Editing an antibody Fv against ribosomal protein bS6c

The starting design is an antibody Fv modelled against a patch of helices and loops on small ribosomal subunit protein bS6c. All structures and binding outcomes here are predictions, with no measurement behind them.

Target: MSTTIKYEMMILLTEEFNDNELKTWAFNYAKALRKLNASEISVISRGKRDLSYEIANQKRGNFIQISFSSIPKYIENFSSSLKFDSNVLRFLVLNKTNNVKKF

Starting design: VH: QITLKESGPTLVKPTQTLTLTCTFSGFSLSTGVINISWIRQPPGKALEWLALIKSTDTKFNNPSLKSRLTVTKDTSKNQVVLTMTNMDPVDTATYYCARIEYGGSFAYWGQGTLVTVSS VL: DIQMTQSPSSLSTSVGDRVTITCRASQGISFKLAWYQQKPGKAPKLLIYEADTLLSGVASRFSGSGSGTDFTFTISSLQPEDVATYFCQQWGSTPLTFGQGTKLEIK

Structure prediction before any mutation:
């Protein structure tokens, strides 16, 4: 029996993205999640915001929230994409699941 | 021309701390988000990834060596520094610095430096 | 940790022959796999990224395929300059891990 976990990711992206580049980035990552059999995928822009300190010589960044449901073994593969993406300045992963029984 | 070059001691004694420096030319740590890793290869054995440092100072270390490794950068000198404590003869290897370019692939490598750990 | 099992460990064949090397990952890594060539005393050289994409400037006789756990590297017609050790590397999970390598020789 596999337990589906609800994940929420907060992702800080380069301030250099315009709106079209941000949408393309979000679309590509949603596709990557579907390839990993994630469900209930939601991507929300939280806007471009000032940072409390500079990161990679940037004073602002684009915040993206990605929420999805998946089994835990695929979260590491997805996180690896974020770790190596040069447009990603920081990210945080939260587990938000209540237990869900499956037949 | 993008180049990386490792420098540091070639012989250390057991228990000593190893410090290696990777110096870059053809690109700058101060521009863009650039990911640098340290990788080693014991003689006749597979490569082992040690650590990754991003230009944002985010770091990912190999858990098997986590307490022994420190990776720092010096943007003004265009350098990344690896420090590895409590060296042991099993740590004898060629040490490489490398730049990631295509996802998690290593597109640019230094020539490597052989570090021998022996009495 | 994801273990990369490479096969064969060594291979001796003739110029012009087709060479096939496989890597198997202990867990699924999707397409997050690279292939490298390493000649004695030299740093590795990236040939193929994301399992099947040839790096610019790499000869077209090299190719890669596969996804998930099973990956294949092919040299369509072996040339003398292809004598080297070849290995795969995964980035589907940290720590990043490498195959043990396949030593390729010409008989």

Numbering runs sequentially along each chain. Heavy-chain Leu52 and Ile100 and light-chain Thr94 and Leu96 surround target Phe84. Heavy-chain Lys54 hydrogen-bonds to the target backbone at Lys83 and Val88, while heavy-chain Thr56 and Thr58 bond to target Arg90. The light chain adds hydrogen bonds along a target helix, at Glu76, Asn77, Ser80, Ser81 and Lys83. Each mutant is made from the running best and compared with it, and its edits carry forward only if it takes that place.

1. Problem: What does heavy-chain Phe60→Glu/Gly104→Leu with light-chain Ser30→Gln do? Solution: Predicted affinity falls sharply, and no reliable pose emerges. Phe60 lay against target Lys83, while Gly104 and Ser30 grazed target Phe84 and Asn77. Lost ring packing or added bulk could be responsible, but the edits cannot be separated.

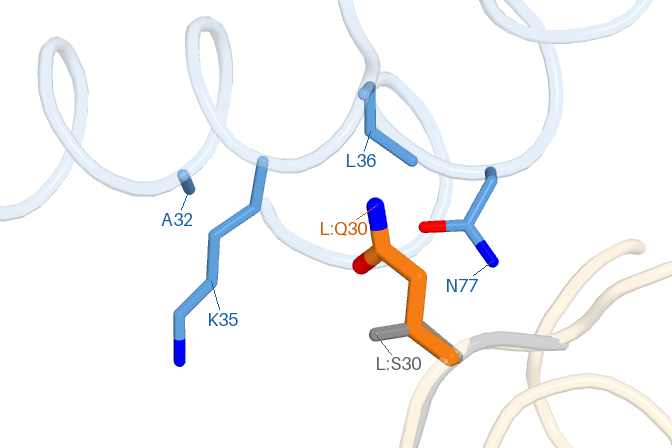
Light-chain Ser30→Gln overlaid on the earlier pose, with the old side chain gray, the new orange, and target Ala32, Lys35, Leu36 and Asn77 blue. These views use one predicted model apiece and draw its polar contacts as dashes; the discussion ignores those that don't recur across predictions.

2. Problem: How does heavy-chain Gly103→Asp with light-chain Ser93→Asn/Thr94→Asn fare? Solution: It brings a large predicted loss. Ser93 and Thr94 hydrogen-bonded to target Glu76 and Lys83, and Gly103 skimmed target Phe84. The new pose is uncertain, though a charge beside that nonpolar ring may be costly.

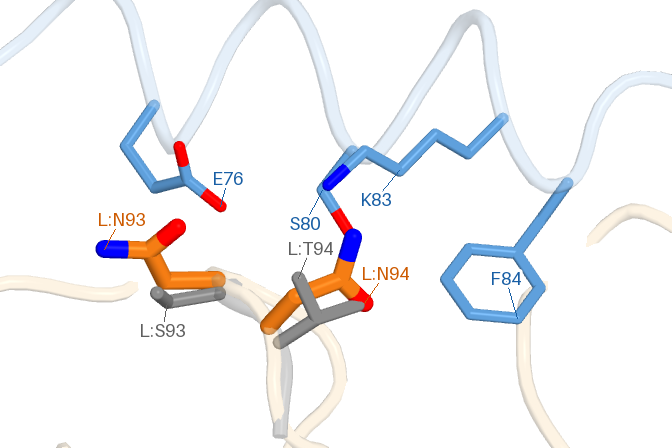
Light-chain Ser93→Asn/Thr94→Asn overlaid near target Glu76, Ser80, Lys83 and Phe84.

3. Problem: What follows from heavy-chain Leu52→Gln/Thr56→Val/Gly103→Tyr? Solution: The mutant underperforms in silico and cannot be placed with confidence. Glutamine makes a neighbour of target Phe84 polar, valine lacks threonine's hydroxyl for bonding to target Arg90, and tyrosine adds bulk. Any of these might contribute.

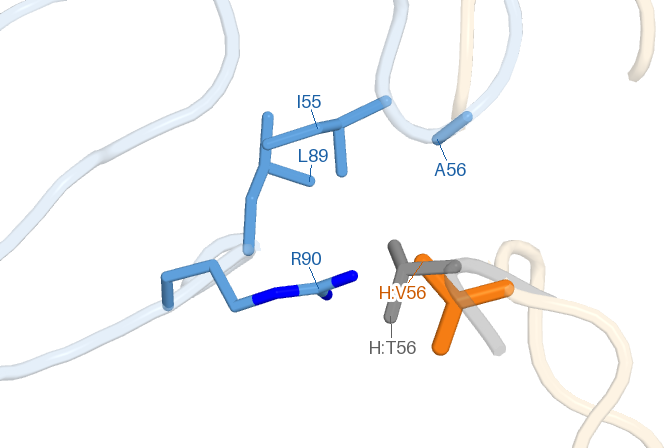
Heavy-chain Thr56→Val beside target Ile55, Ala56, Leu89 and Arg90.

4. Problem: What about heavy-chain Ser55→Gly/Phe60→Ser with light-chain Gly92→Asp? Solution: It is predicted to bind worse, with no dependable pose. Ser60 gives up the ring that rested on target Lys83, and Asp92 may bring negative charge too close to target Glu76.

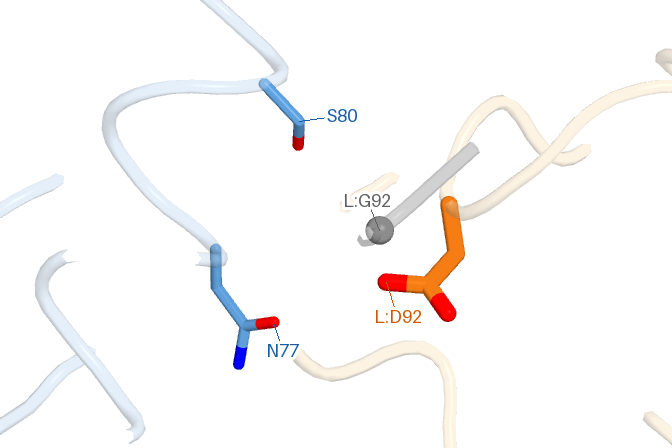
Light-chain Gly92→Asp beside target Asn77 and Ser80.

5. Problem: How does light-chain Gly28→His/Trp91→Tyr/Gly92→Asn compare? Solution: Predicted affinity drops steeply. Both glycines brushed target Asn77, and the Trp91 backbone bonded to target Ser80. Replacing the glycines may crowd the target helix or reshape the binder's loops, but the pose is too uncertain to tell.

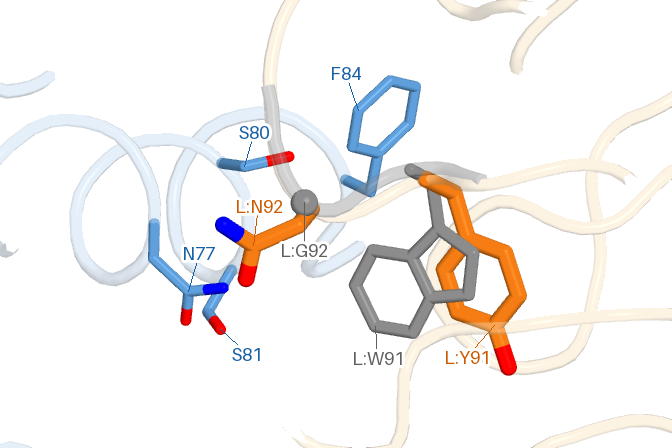
Light-chain Trp91→Tyr/Gly92→Asn overlaid near target Asn77, Ser80, Ser81 and Phe84.

6. Problem: What does heavy-chain Lys54→Tyr do alone? Solution: It gives a predicted loss and leaves the pose unresolved. Lysine bonded to the target backbone at Lys83 and Val88. Its flexible, charged tip can serve several carbonyl oxygens at once, which tyrosine probably cannot imitate.

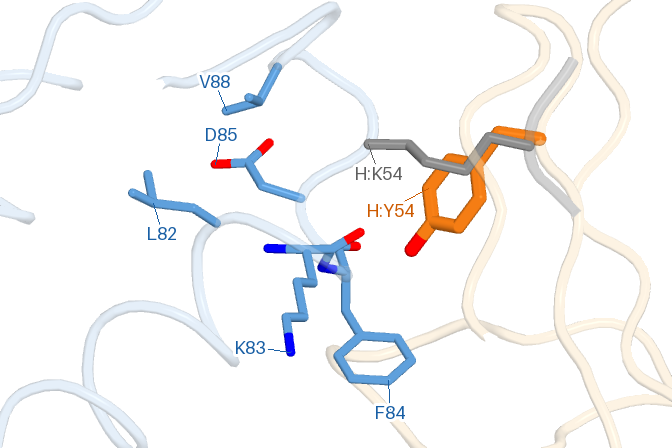
Heavy-chain Lys54→Tyr overlaid near target Leu82, Lys83, Phe84, Asp85 and Val88.

7. Problem: What comes of heavy-chain Thr56→Trp/Thr58→Asp/Phe60→Tyr? Solution: Predicted affinity is about level. Trp56 finds no lasting contact, and the threonines' hydrogen bonds to target Arg90 disappear. Heavy-chain Asp57 gains a salt bridge to that arginine, perhaps compensating, while Tyr60 keeps a ring against target Lys83.

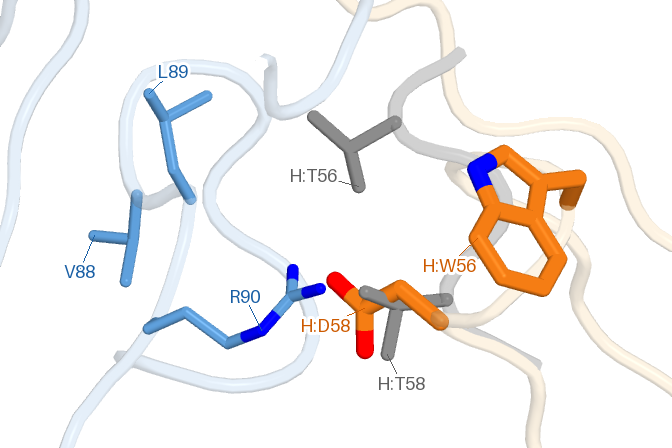
Heavy-chain Thr56→Trp/Thr58→Asp near target Val88, Leu89 and Arg90, with the old binder overlaid on the new pose.

8. Problem: What happens with light-chain Gly92→Ala? Solution: It roughly ties in silico. Like glycine, alanine only grazes target Glu76, Asn77 and Ser80, so a methyl group seems to fit. Light-chain Ser93 loses its bond to target Glu76 at no evident cost.

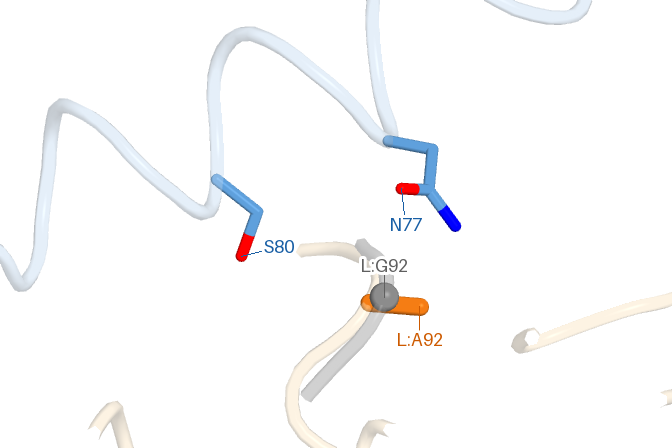
Light-chain Gly92→Ala beside target Asn77 and Ser80.

9. Problem: How does light-chain Phe31→Ser fare? Solution: Predicted affinity rises, and this mutant becomes the running best. Neither side chain makes steady contact with the target in this comparison, so the contacts do not explain the gain.

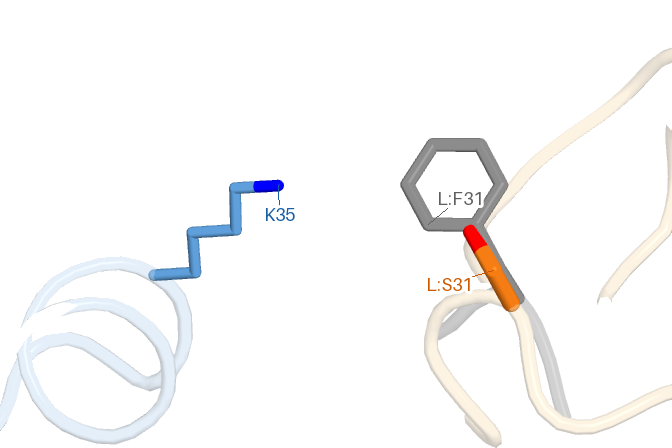
Light-chain Phe31→Ser shown with target Lys35.

10. Problem: What does heavy-chain Asn35→Glu/Thr56→Asn with light-chain Ser93→Arg do? Solution: It is predicted to bind far worse, and its placement is unclear. Glu35 may bury a charge near target Phe84. The other edits replace residues that fitted against target Ile55, Leu89 and Glu76.

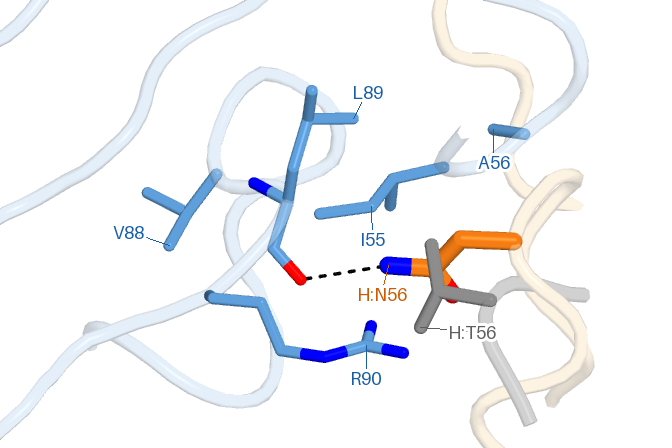
Heavy-chain Thr56→Asn beside target Ile55, Val88, Leu89 and Arg90.

11. Problem: What about heavy-chain Ser30→Leu/Ile100→Leu with light-chain Thr94→Ser? Solution: Predicted affinity falls. Leu100 and Ser94 still meet target Phe84, but Leu30 loses the backbone bond to target Asn57 and Ser94 the bond to target Lys83. Heavy-chain Thr56 also releases target Arg90, so a thinner polar network is a plausible cause.

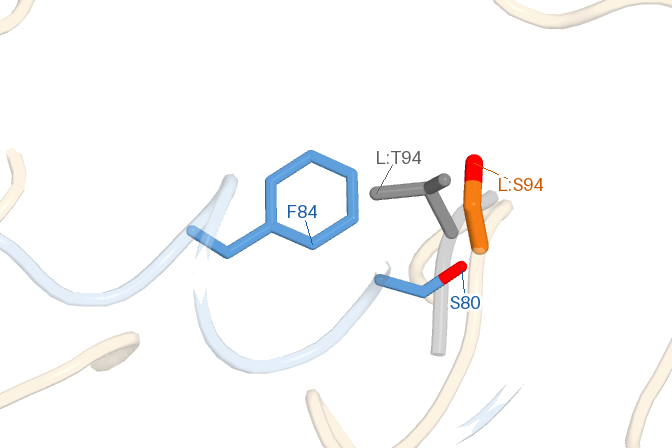
Light-chain Thr94→Ser near target Ser80 and Phe84, with the old binder overlaid on the new pose.

12. Problem: How does heavy-chain Thr56→Asn/Ile100→Lys with light-chain Thr94→Met compare? Solution: It underperforms badly in silico, without a trustworthy pose. Lysine puts a charge where isoleucine covered target Phe84, and methionine lacks threonine's hydroxyl for target Lys83. Either could hurt, as could the edit at position 56.

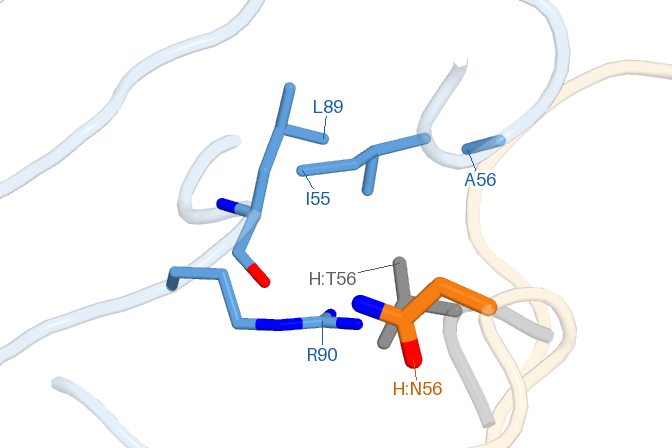
Heavy-chain Thr56→Asn overlaid near target Ile55, Ala56, Leu89 and Arg90.

13. Problem: What follows from heavy-chain Asn35→Ser/Ile100→Val with light-chain Ser30→Gly? Solution: A predicted gain makes this the running best. Val100 stays against target Phe84, Ser35 no longer grazes it, and Gly30 still skims target Asn77. Smaller side chains may ease the fit, though no new contact accounts for the result.

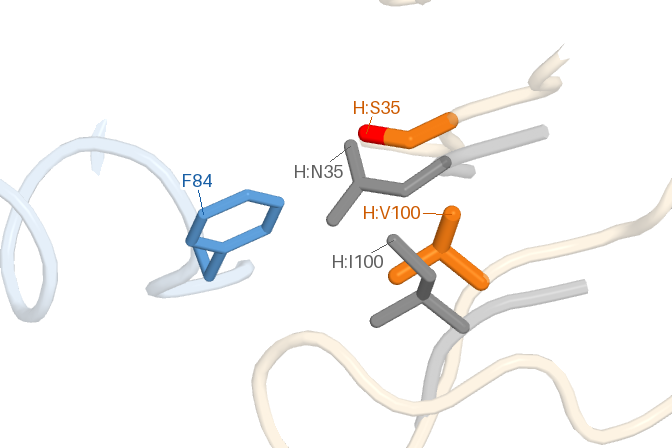
Heavy-chain Asn35→Ser/Ile100→Val beside target Phe84.

14. Problem: What happens with light-chain Gly30→Ser/Trp91→Ile/Thr94→Lys? Solution: The predicted loss is large, and no clear pose remains. In the running best, Trp91 lies against target Phe84 and Thr94 bonds to target Lys83. Isoleucine offers less surface than tryptophan, and the new lysine may repel the target's.

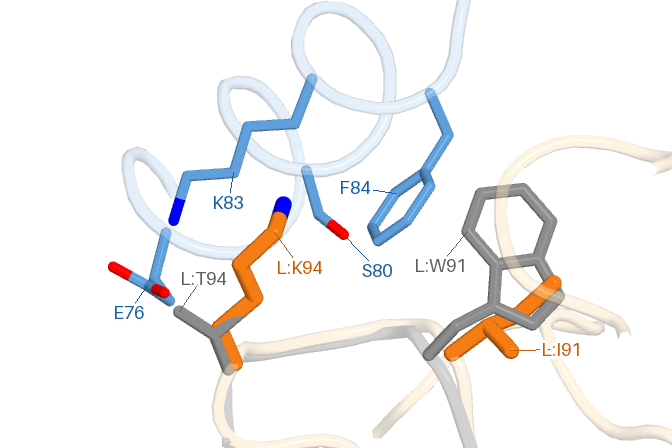
Light-chain Trp91→Ile/Thr94→Lys overlaid near target Glu76, Ser80, Lys83 and Phe84.

15. Problem: What comes of heavy-chain Gly103→Gln with light-chain Ile29→Val/Lys32→Asn? Solution: It outperforms the running best in silico and replaces it. Gln103 reaches target Tyr29 and Ser81 with new hydrogen bonds, and Asn32 keeps bonds to target Ser81 and the Asn77 backbone. Neutral amides seem to suit this polar patch. Together the changes apparently outweigh the bonds lost from position 29 to target Asn77 and from heavy-chain Thr56 to target Arg90.

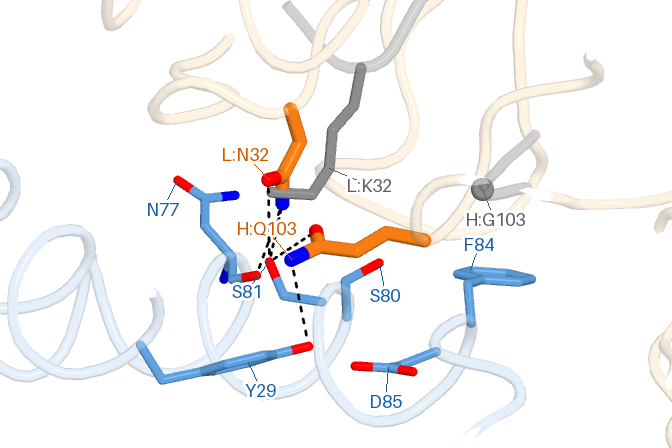
Light-chain Lys32→Asn and heavy-chain Gly103→Gln beside target Tyr29, Asn77, Ser81 and Phe84.

16. Problem: How does heavy-chain Ile34→Phe/Ser105→Ile with light-chain Pro95→Ser fare? Solution: It is predicted to bind better and becomes the running best. Position 34 still only brushes target Ser86, and the other two make no lasting contact, so the effect is probably indirect. Nearby, heavy-chain Ser35 shifts its hydrogen bond from target Ser86 to the Phe84 backbone, while heavy-chain Gln103 loses its side-chain bond to target Tyr29.

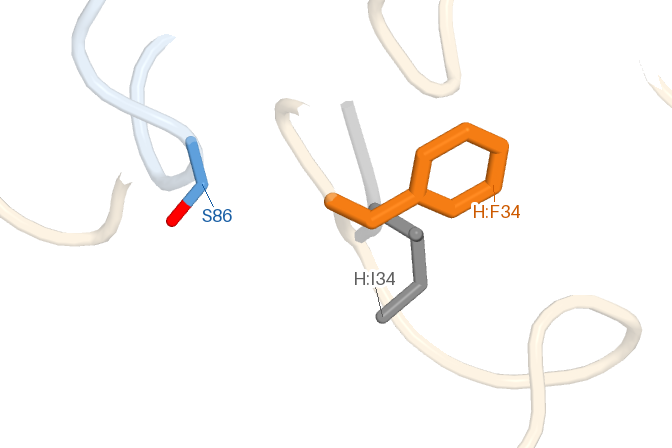
Heavy-chain Ile34→Phe beside target Ser86.

17. Problem: What does heavy-chain Glu101→Lys do? Solution: Predicted affinity holds about steady, so glutamate stays. Both residues bond to target Ser86 and Asn87 through their backbone, which may be why reversing the side-chain charge matters so little.

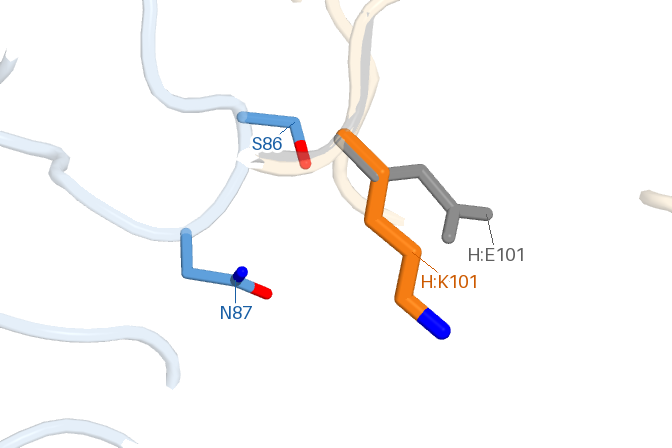
Heavy-chain Glu101→Lys beside target Ser86 and Asn87.

18. Problem: What about heavy-chain Val100→Thr? Solution: There is little predicted change, and valine stays. Threonine, similar in shape, trades packing against target Phe84 for a hydrogen bond to its backbone, apparently an even exchange.

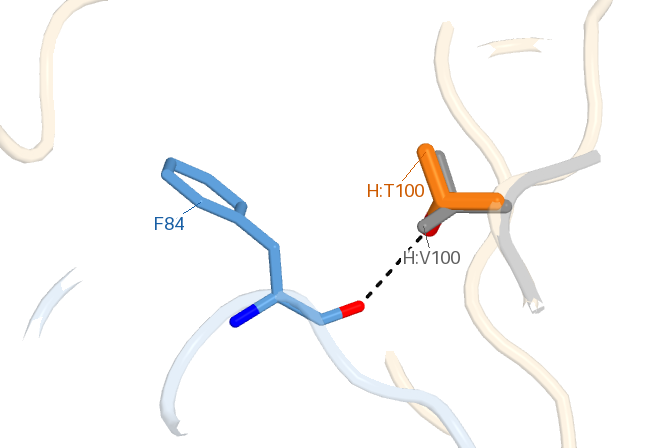
Heavy-chain Val100→Thr beside target Phe84.

The overall best is mutant 16, predicted to bind far better than the start and modelled with a confident interface. It carries heavy-chain Ile34→Phe/Asn35→Ser/Ile100→Val/Gly103→Gln/Ser105→Ile and light-chain Ile29→Val/Ser30→Gly/Phe31→Ser/Lys32→Asn/Pro95→Ser.

Final design: VH: QITLKESGPTLVKPTQTLTLTCTFSGFSLSTGVFSISWIRQPPGKALEWLALIKSTDTKFNNPSLKSRLTVTKDTSKNQVVLTMTNMDPVDTATYYCARVEYQGIFAYWGQGTLVTVSS VL: DIQMTQSPSSLSTSVGDRVTITCRASQGVGSNLAWYQQKPGKAPKLLIYEADTLLSGVASRFSGSGSGTDFTFTISSLQPEDVATYFCQQWGSTSLTFGQGTKLEIK

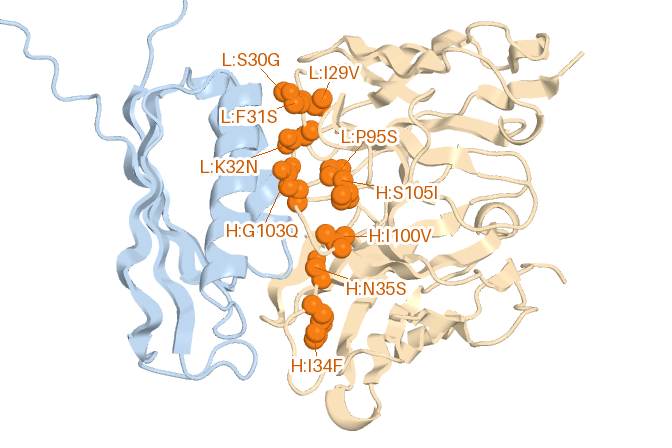
The final complex, with the target pale blue, the binder pale orange and side chains that differ from the start as orange spheres.

The predictions favor an uncharged, largely nonpolar pocket around target Phe84, built from heavy-chain Leu52, Phe60 and Val100 and light-chain Trp91, Thr94 and Leu96. Valine and threonine serve about equally at heavy-chain 100, and mutants lacking a ring at heavy-chain 60 underperform in silico. Beside the pocket, a lone edit supports keeping heavy-chain Lys54, which in the final model bonds to the target backbone at Lys83, Asp85 and Val88.

Around this core, the predictions favor neutral hydrogen-bonding side chains: heavy-chain Ser35 for the target Phe84 backbone, heavy-chain Gln103 for target Ser81, and light-chain Asn32 for target Asn77, Ser80 and Ser81. They also prefer serine to phenylalanine at light-chain 31. The final model sets heavy-chain Tyr102 against target Asn28 and Tyr29 and pairs light-chain Glu50 and Asp52 with target Lys35, though no mutant tests these positions.

The predictions disfavor new charges around target Phe84, replacing light-chain Trp91 or Thr94, and anything larger than alanine among the residues tried at light-chain 92. These cautions come from combined edits, so the share of each remains uncertain.